The target is a sterol carrier protein from Bacillaceae.

Target sequence: MSIHEKLTRLVEAMNSNPTHLSSLNAFYGFEIKDQEENYSVKFEQNRVELLEELIENTDCTLRLKGKHLEELIDGTLNATSAFMMGKIKVDGDLTLALKLQNILKEYRQ

Starting nanobody, numbered sequentially along the chain: DVQLVESGGGLVQPGGSLRLSCAASESISGIYNLAWYRQGPGEQRELVAVILKSGLTLYADSVKGRFTISRDNAKNMVYLLMSNLRPEDTAVYYCNRGDTGPWGQGTQVTVSS

Here is the predicted structure of the unmutated complex.
């Protein structure tokens, strides 16, 4: 399953049942270093939008390999550990990366 | 834009303590992530500790319980208090606001008997 497909399914699940979004209002960027792909995921007003580009005004941009993004979504990679080990680089508010991890727990599978 | 200058390194015996200082050229009160990194001989630079604007701290497993990061926004300072030092803590220590550079000269910490 491609990164795009995983993100699409994730965003669809979140919009289908937004009760676990915890009032998040933040714009995330994902720079997929080994696949020349960029994404933005906008959390706003209890809804989620996926864009196939890196927007200019993200609050938190994660720079990582596609494998590591898959592992974050699947719950096999701890975001704090990955950040401390350098598997994930974060531009902007690191607190938002930690919040995203907590939200992802509610939408696995 | 923000220049960060490290100081406070030196030679210390195993089990000893040091406090590193990081002076910023401009206000740090609005900076979300401030961090200490280190680079040992022949090794890649690694993240040691992070302090967020909120005051939340994160540590590498190798230093957890021994090192304490702090920030003083009024003085534009970041500190790393290192306790119970070991030879494997020997490195050049760098202060940065992210792994994006520019990097300062660092401050050498040598733990040797």
């Amino acid at each position: 399953m491609s990164i795009h497909e995983k993100l699409t399914r994730l965003v669809e699940a979140m919009n289908s049942n937004p009760t676990h979004l915890s009032s998040l209002n933040a714009f995330y960027g994902f720079e997929i270093k080994d696949q020349e792909e960029n994404y933005s995921v906008k959390f706003e007003q209890n809804r989620v939008e996926l864009l196939e580009e890196l927007i200019e005004n993200t609050d938190c941009t994660l720079r990582l390999k596609g494998k590591h993004l898959e592992e974050l979504i699947d719950g096999t990679l701890n975001a704090t550990s990955a950040f401390m080990m350098g598997k994930i680089k974060v531009d902007g508010d690191l607190t938002l990366a930690l919040k995203l991890q907590n939200i992802l727990k509610e939408y696995r599978q | 834009d923000v220049q960060l200058v490290e100081s406070g390194g030196g030679l210390v015996q195993p089990g000893g303590s040091l406090r590193l200082s990081c002076a910023a050229s401009e206000s740090i009160s609005g900076i979300y992530n401030l961090a200490w990194y280190r680079q040992g001989p022949g090794e890649q630079r690694e993240l040691v500790a992070v302090i967020l604007k909120s005051g939340l701290t994160l540590y590498a497993d190798s230093v957890k319980g021994r090192f304490t990061i702090s920030r003083d926004n009024a003085k534009n300072m970041v500190y790393l208090l290192m306790s119970n030092l070991r030879p494997e803590d020997t490195a050049v220590y760098y202060c940065n606001r992210g792994d994006t550079g520019p990097w300062g000269q660092g401050t050498q910490v040598t733990v040797s008997s």

All structures and binding effects here are computed predictions, not measurements.

We begin with L52->W/Y59->M in the binder's CDR2, where L52 rests against target L94 and Y59 grazes target M84. Think of this pair as a predicted downgrade to binding. The mutant has no reliable docked position. Tryptophan may be too bulky, but either mutation could be responsible. The starting design remains our template, the best design so far, on which each mutant is built.

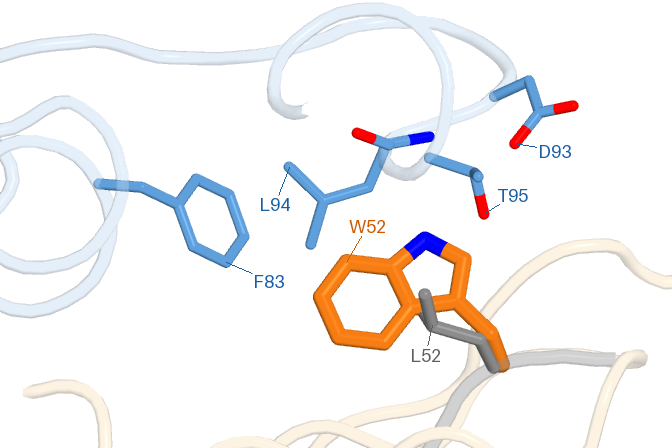
L52->W near target F83, L94 and T95, with the designs superimposed, the old side chain gray, the new one orange and target residues blue. Dashes in these pictures mark polar contacts in a single prediction; the text goes by what most predictions agree on, which may be fewer bonds.

Next comes V50->M, at a CDR2 valine that leans on the ring of target F83. The V50->M variant loses predicted affinity, and its placement on the target becomes uncertain. Both residues are hydrophobic, so the longer methionine probably fits the space poorly.

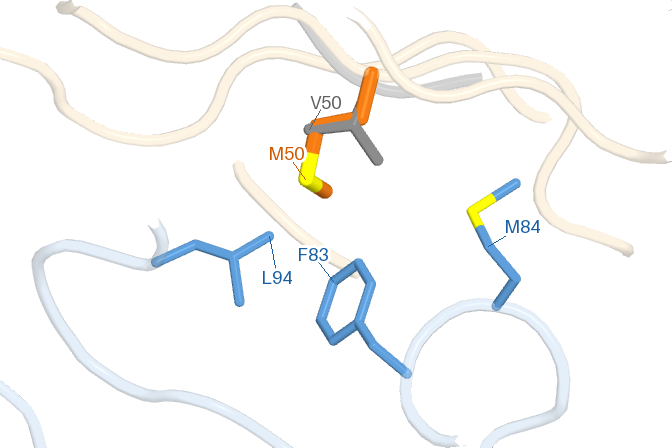
V50->M beside target F83, M84 and L94.

Binder L58, also in CDR2, lies against T80 and M84 on a target helix. Adding L58->V should make binding weaker. No dependable complex emerges, perhaps because valine is too short to cover the helix as leucine does.

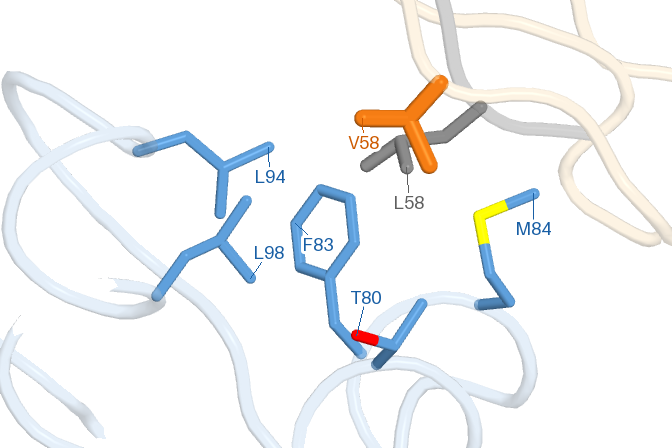
L58->V with target T80, F83 and M84.

In CDR1, Y32->K/N33->R replaces a tyrosine touching target D93 and an asparagine hydrogen bonded to the backbone of target G92. With both introduced, predicted affinity holds about steady. The binder docks differently: K32 meets target F83 and bonds to the G92 backbone, while R33 contacts F83 and G86 and bonds to the backbone of F83 and M84. One arrangement apparently substitutes for another, and we keep the template.

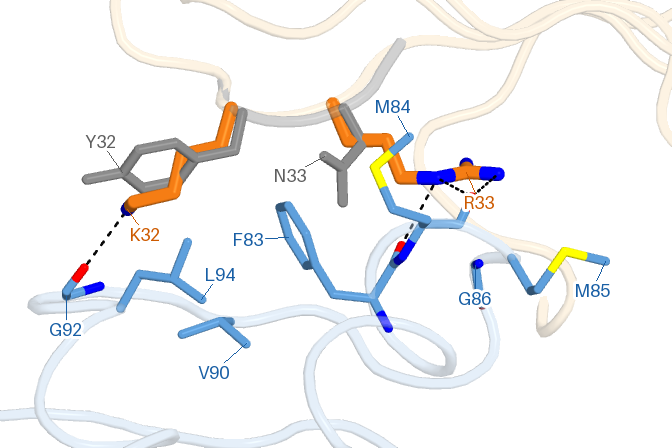
Y32->K/N33->R near target F83, M84, G86 and G92, with the designs superimposed.

N33->W changes only the asparagine that bonds to the target's G92 backbone. Set against the template, this variant is predicted to be a much stronger binder. W33 keeps that hydrogen bond and also presses against target F83 and L94. Around it, binder Y32, V50 and L58 pick up target G92, M84 and F83 respectively, although binder D99 loses its salt bridge to target K89. The large indole ring probably buries hydrophobic surface that asparagine leaves uncovered. This mutant becomes the template.

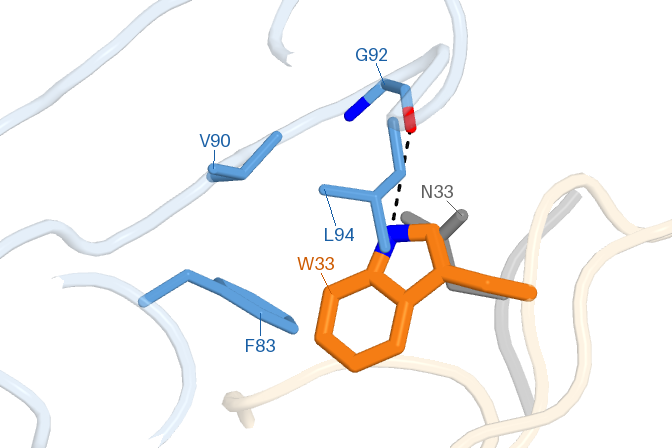
N33->W among target F83, V90, G92 and L94.

Binder V50 now touches both F83 and M84 of the target. If we introduce V50->F, what we see in the prediction is much looser binding. The binder finds no convincing position. As with methionine, a larger side chain seems to crowd a space that valine already fills.

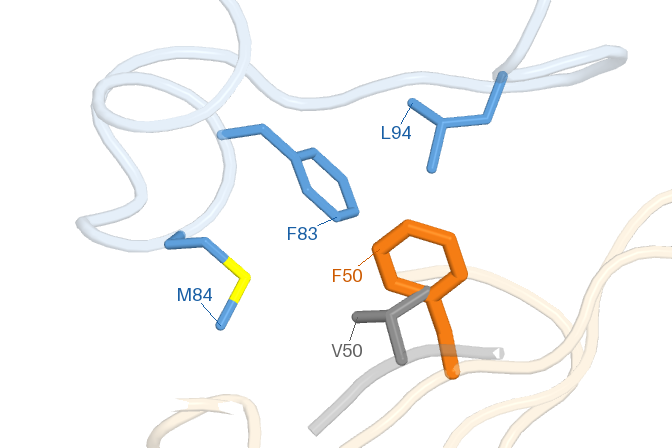
V50->F beside target F83, M84 and L94.

Consider S54->D/D99->Y. Binder S54 in CDR2 has no stable contact, while D99 in CDR3 forms a salt bridge with target R63, touches K89 and hydrogen bonds to the V90 backbone. Think of the pair as an upgrade to modelled binding. Y99 gives up the salt bridge but lies against K89 and V90 and retains the backbone bond. D54 only brushes target T95, and W33 loses its bond to G92. Aromatic packing along the target strand is a plausible explanation, though neither mutation is made alone. Both join the template.

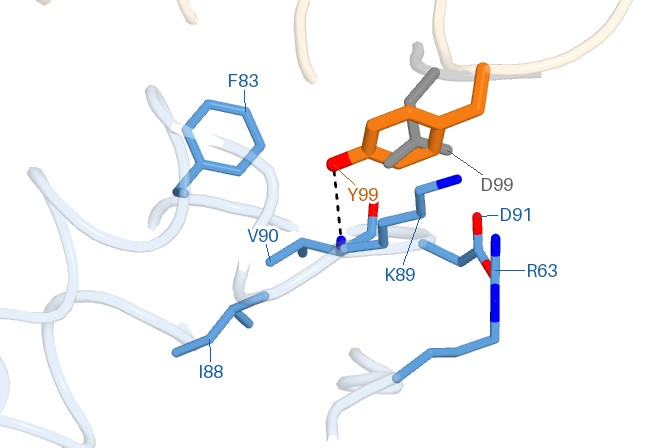
D99->Y with target R63, K89, V90 and D91.

Y32->H alters the binder ring that sits on the target loop at G92 and D93. This variant essentially keeps its predicted affinity. Histidine touches the same residues, suggesting that a smaller flat ring can do the same job. The template keeps Y32.

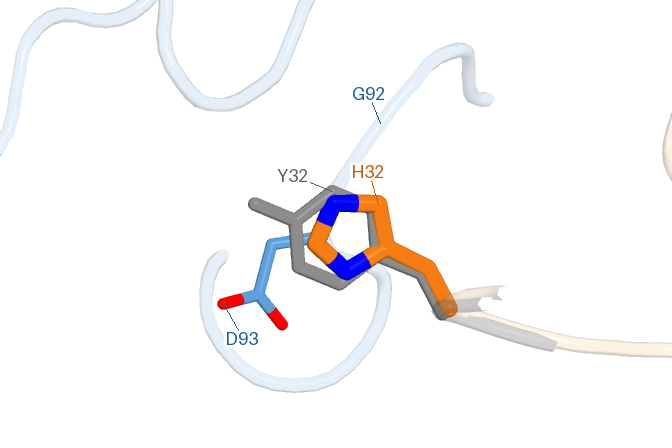
Y32->H against target G92 and D93.

V50->D/L52->I changes the binder valine on target F83 and M84 and the leucine on target L94 and T95. Adding these should make binding far weaker. The complex can no longer be modelled with confidence. Burying a carboxylate against hydrophobic side chains is costly, so D50 is the likelier cause, but isoleucine may contribute.

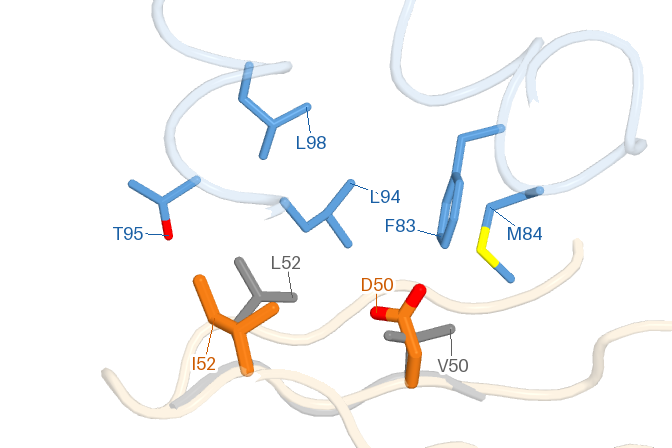
V50->D/L52->I near target F83, M84, L94 and T95, with the designs superimposed.

Binder S29, in CDR1, makes no lasting contact with the target. With S29->A introduced, computed affinity stays about level. Alanine makes no lasting contact either, so the lost hydroxyl probably has no interface role. We retain serine.

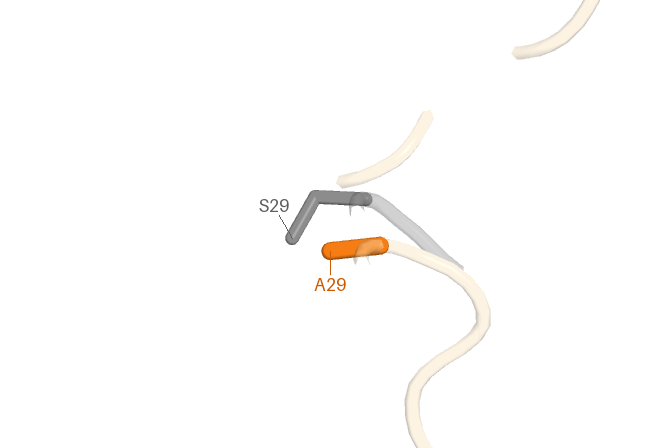
S29->A, with no target residue near enough to show.

L52->D/Y59->P replaces the binder leucine on target L94 and T95 and the tyrosine that skims M84. Compared with the template, this mutant is a far weaker binder in the prediction, with no trustworthy docking. Aspartate puts a charge beside hydrophobic L94, and proline may distort the binder's backbone. We cannot separate the two effects.

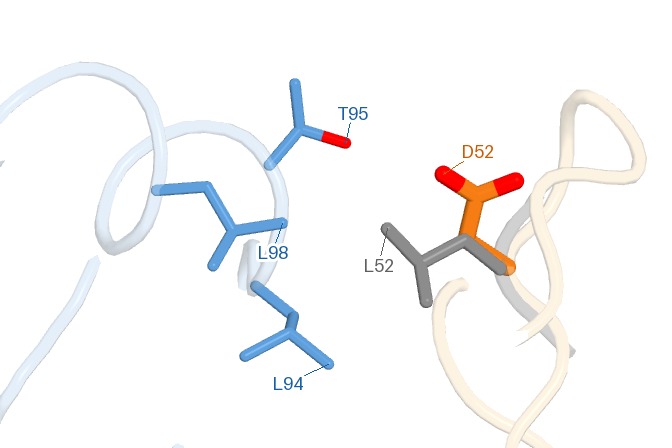
L52->D near target L94, T95 and L98, with the designs superimposed.

Binder Y32 covers target G92 and D93, and binder D54 lightly touches T95. If we introduce Y32->K/D54->T, we can expect looser binding. K32 touches only G92 and forms no salt bridge with D93, while T54 still just reaches T95. Losing the ring's coverage may be the cost, although the change at 54 could also matter.

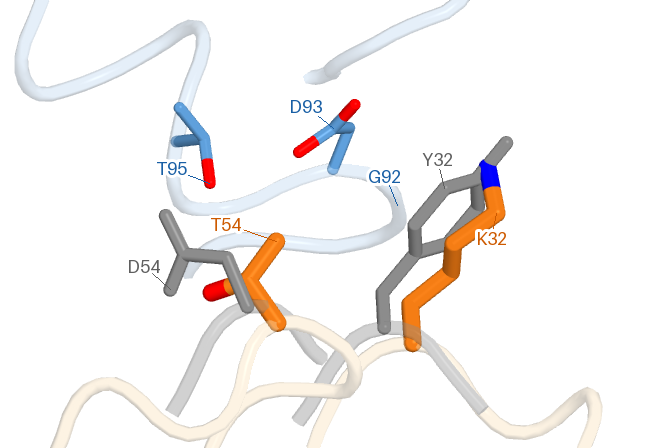
Y32->K/D54->T with target G92, D93 and T95.

In L58->H/Y99->F, the binder's original leucine spans target T80, F83 and M84, and its tyrosine lies on K89 and V90, bonding to the V90 backbone. Think of this as a large predicted downgrade. The mutant has no well-defined placement. Histidine brings polarity to a largely hydrophobic patch and phenylalanine lacks tyrosine's hydroxyl, so either could be at fault.

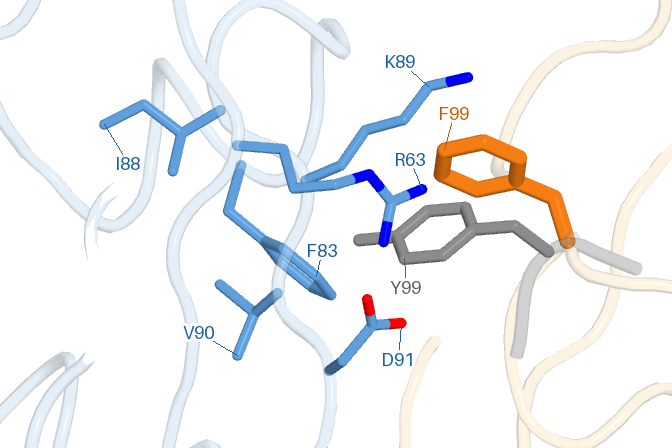
Y99->F near target R63, K89 and V90, with the designs superimposed.

W33->F/Y99->Q changes the binder's rings on target F83 and L94 and on target K89 and V90. This variant loses a great deal of predicted affinity, and its docking is unreliable. Both replacements offer less surface for packing, which may explain the loss, though their shares are unknown.

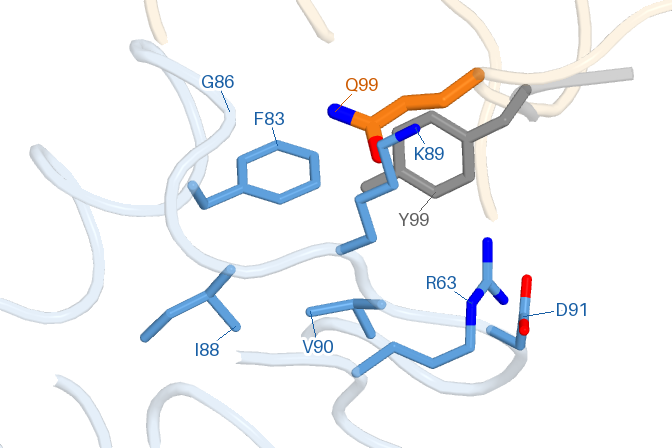
Y99->Q near target K89, V90 and D91, with the designs superimposed.

Now take L52->S alone, at the binder leucine touching target L94 and T95. Adding it should make binding about the same. Serine barely reaches T95, but binder L56 takes up contact with L94 and W33 bonds to the V90 backbone. Binder D54 also comes near the like-charged target D93. These shifts may roughly cancel, suggesting that neighbours can compensate for a small residue here. The template keeps L52.

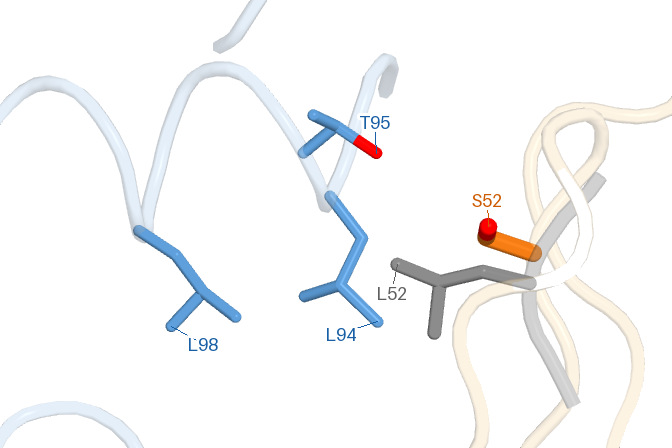
L52->S beside target L94, T95 and L98.

L52->Y replaces the same leucine on target L94 and T95. With it introduced, predicted affinity falls sharply. Y52 touches only T95, and W33 also loses L94, although Y99 gains target F83. The large ring probably disrupts the packing around L94, so this position appears to accept shrinking more readily than enlargement.

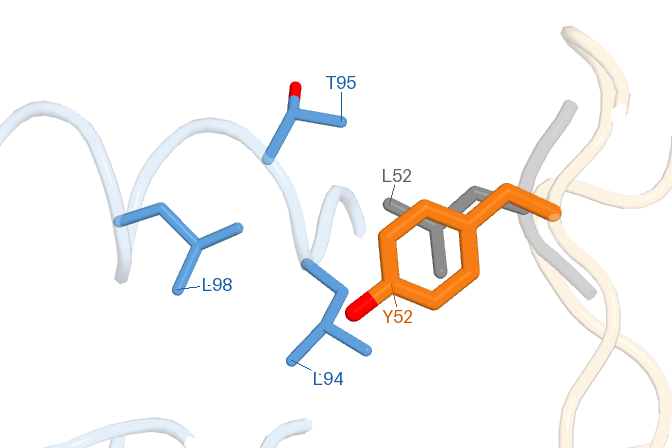
L52->Y beside target L94, T95 and L98.

Y99->L tests the CDR3 tyrosine that contacts target K89 and V90 and bonds to the V90 backbone. Against the template, this variant is a weaker binder by prediction. Leucine touches both residues, but the hydrogen bond disappears, and W33 regaining its bond to G92 is evidently not enough. Hydrophobic contact alone seems insufficient at this strand.

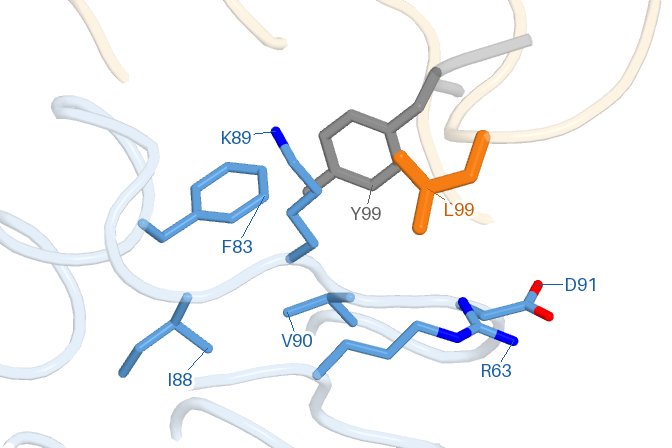
Y99->L with target R63, K89 and V90.

We return to binder Y32, on target G92 and D93. If we introduce Y32->V, the model shows looser binding. Valine reaches only D93, and Y99 loses its bond to the V90 backbone, while W33 regains one to G92. Taken with the histidine result, this suggests that a flat ring covers the loop better than a short branched side chain.

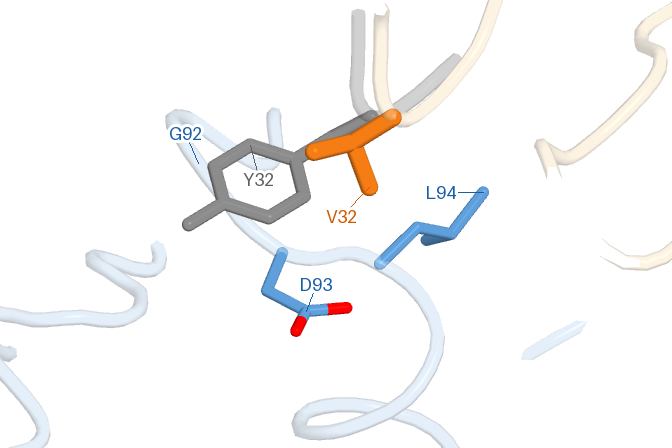
Y32->V with target G92, D93 and L94.

G101->E changes a CDR3 glycine that has no steady contact with the target. Think of it as an upgrade to predicted binding. Glutamate has no steady contact either, so the contacts do not explain the gain. This mutation enters the template.

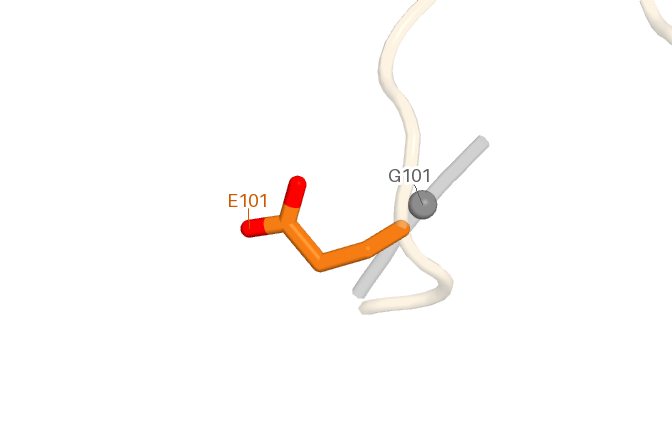
G101->E, with no target residue near enough to show.

The best design overall carries N33->W/S54->D/D99->Y/G101->E. It is predicted to bind far better than the starting nanobody, with a confidently modelled interface.

Its sequence is: DVQLVESGGGLVQPGGSLRLSCAASESISGIYWLAWYRQGPGEQRELVAVILKDGLTLYADSVKGRFTISRDNAKNMVYLLMSNLRPEDTAVYYCNRGYTEPWGQGTQVTVSS

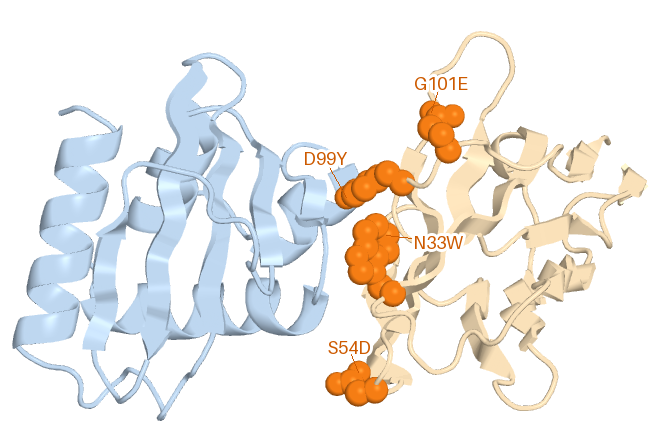
The whole final complex, with the target pale blue, the binder pale orange and side chains that differ from the start as orange spheres.

For this target, the predictions favor closely fitted hydrophobic cover of F83, M84 and L94. Binder position 33 does best with tryptophan, which bridges target F83 and L94. Around F83 and M84, the favored binder residues are a compact valine at 50 and leucine at 58, alongside framework L47, which is never varied. Binder position 52, facing target L94 and T95, suits leucine and tolerates serine.

Elsewhere, the predictions favor a flat ring, tyrosine or histidine, at binder position 32 over the target's G92 and D93 loop. They favor tyrosine at 99, packing along target K89 and V90 with a backbone hydrogen bond. E101 helps for reasons that remain unclear, and D54 has no separately established benefit. The changes to avoid are added bulk at binder positions 50 and 52, valine at 32 or 58, and leucine at 99. Charged or polar residues at 50 and 58, aspartate at 52 and changes at 59 are also suspect, though they appear only in paired mutations.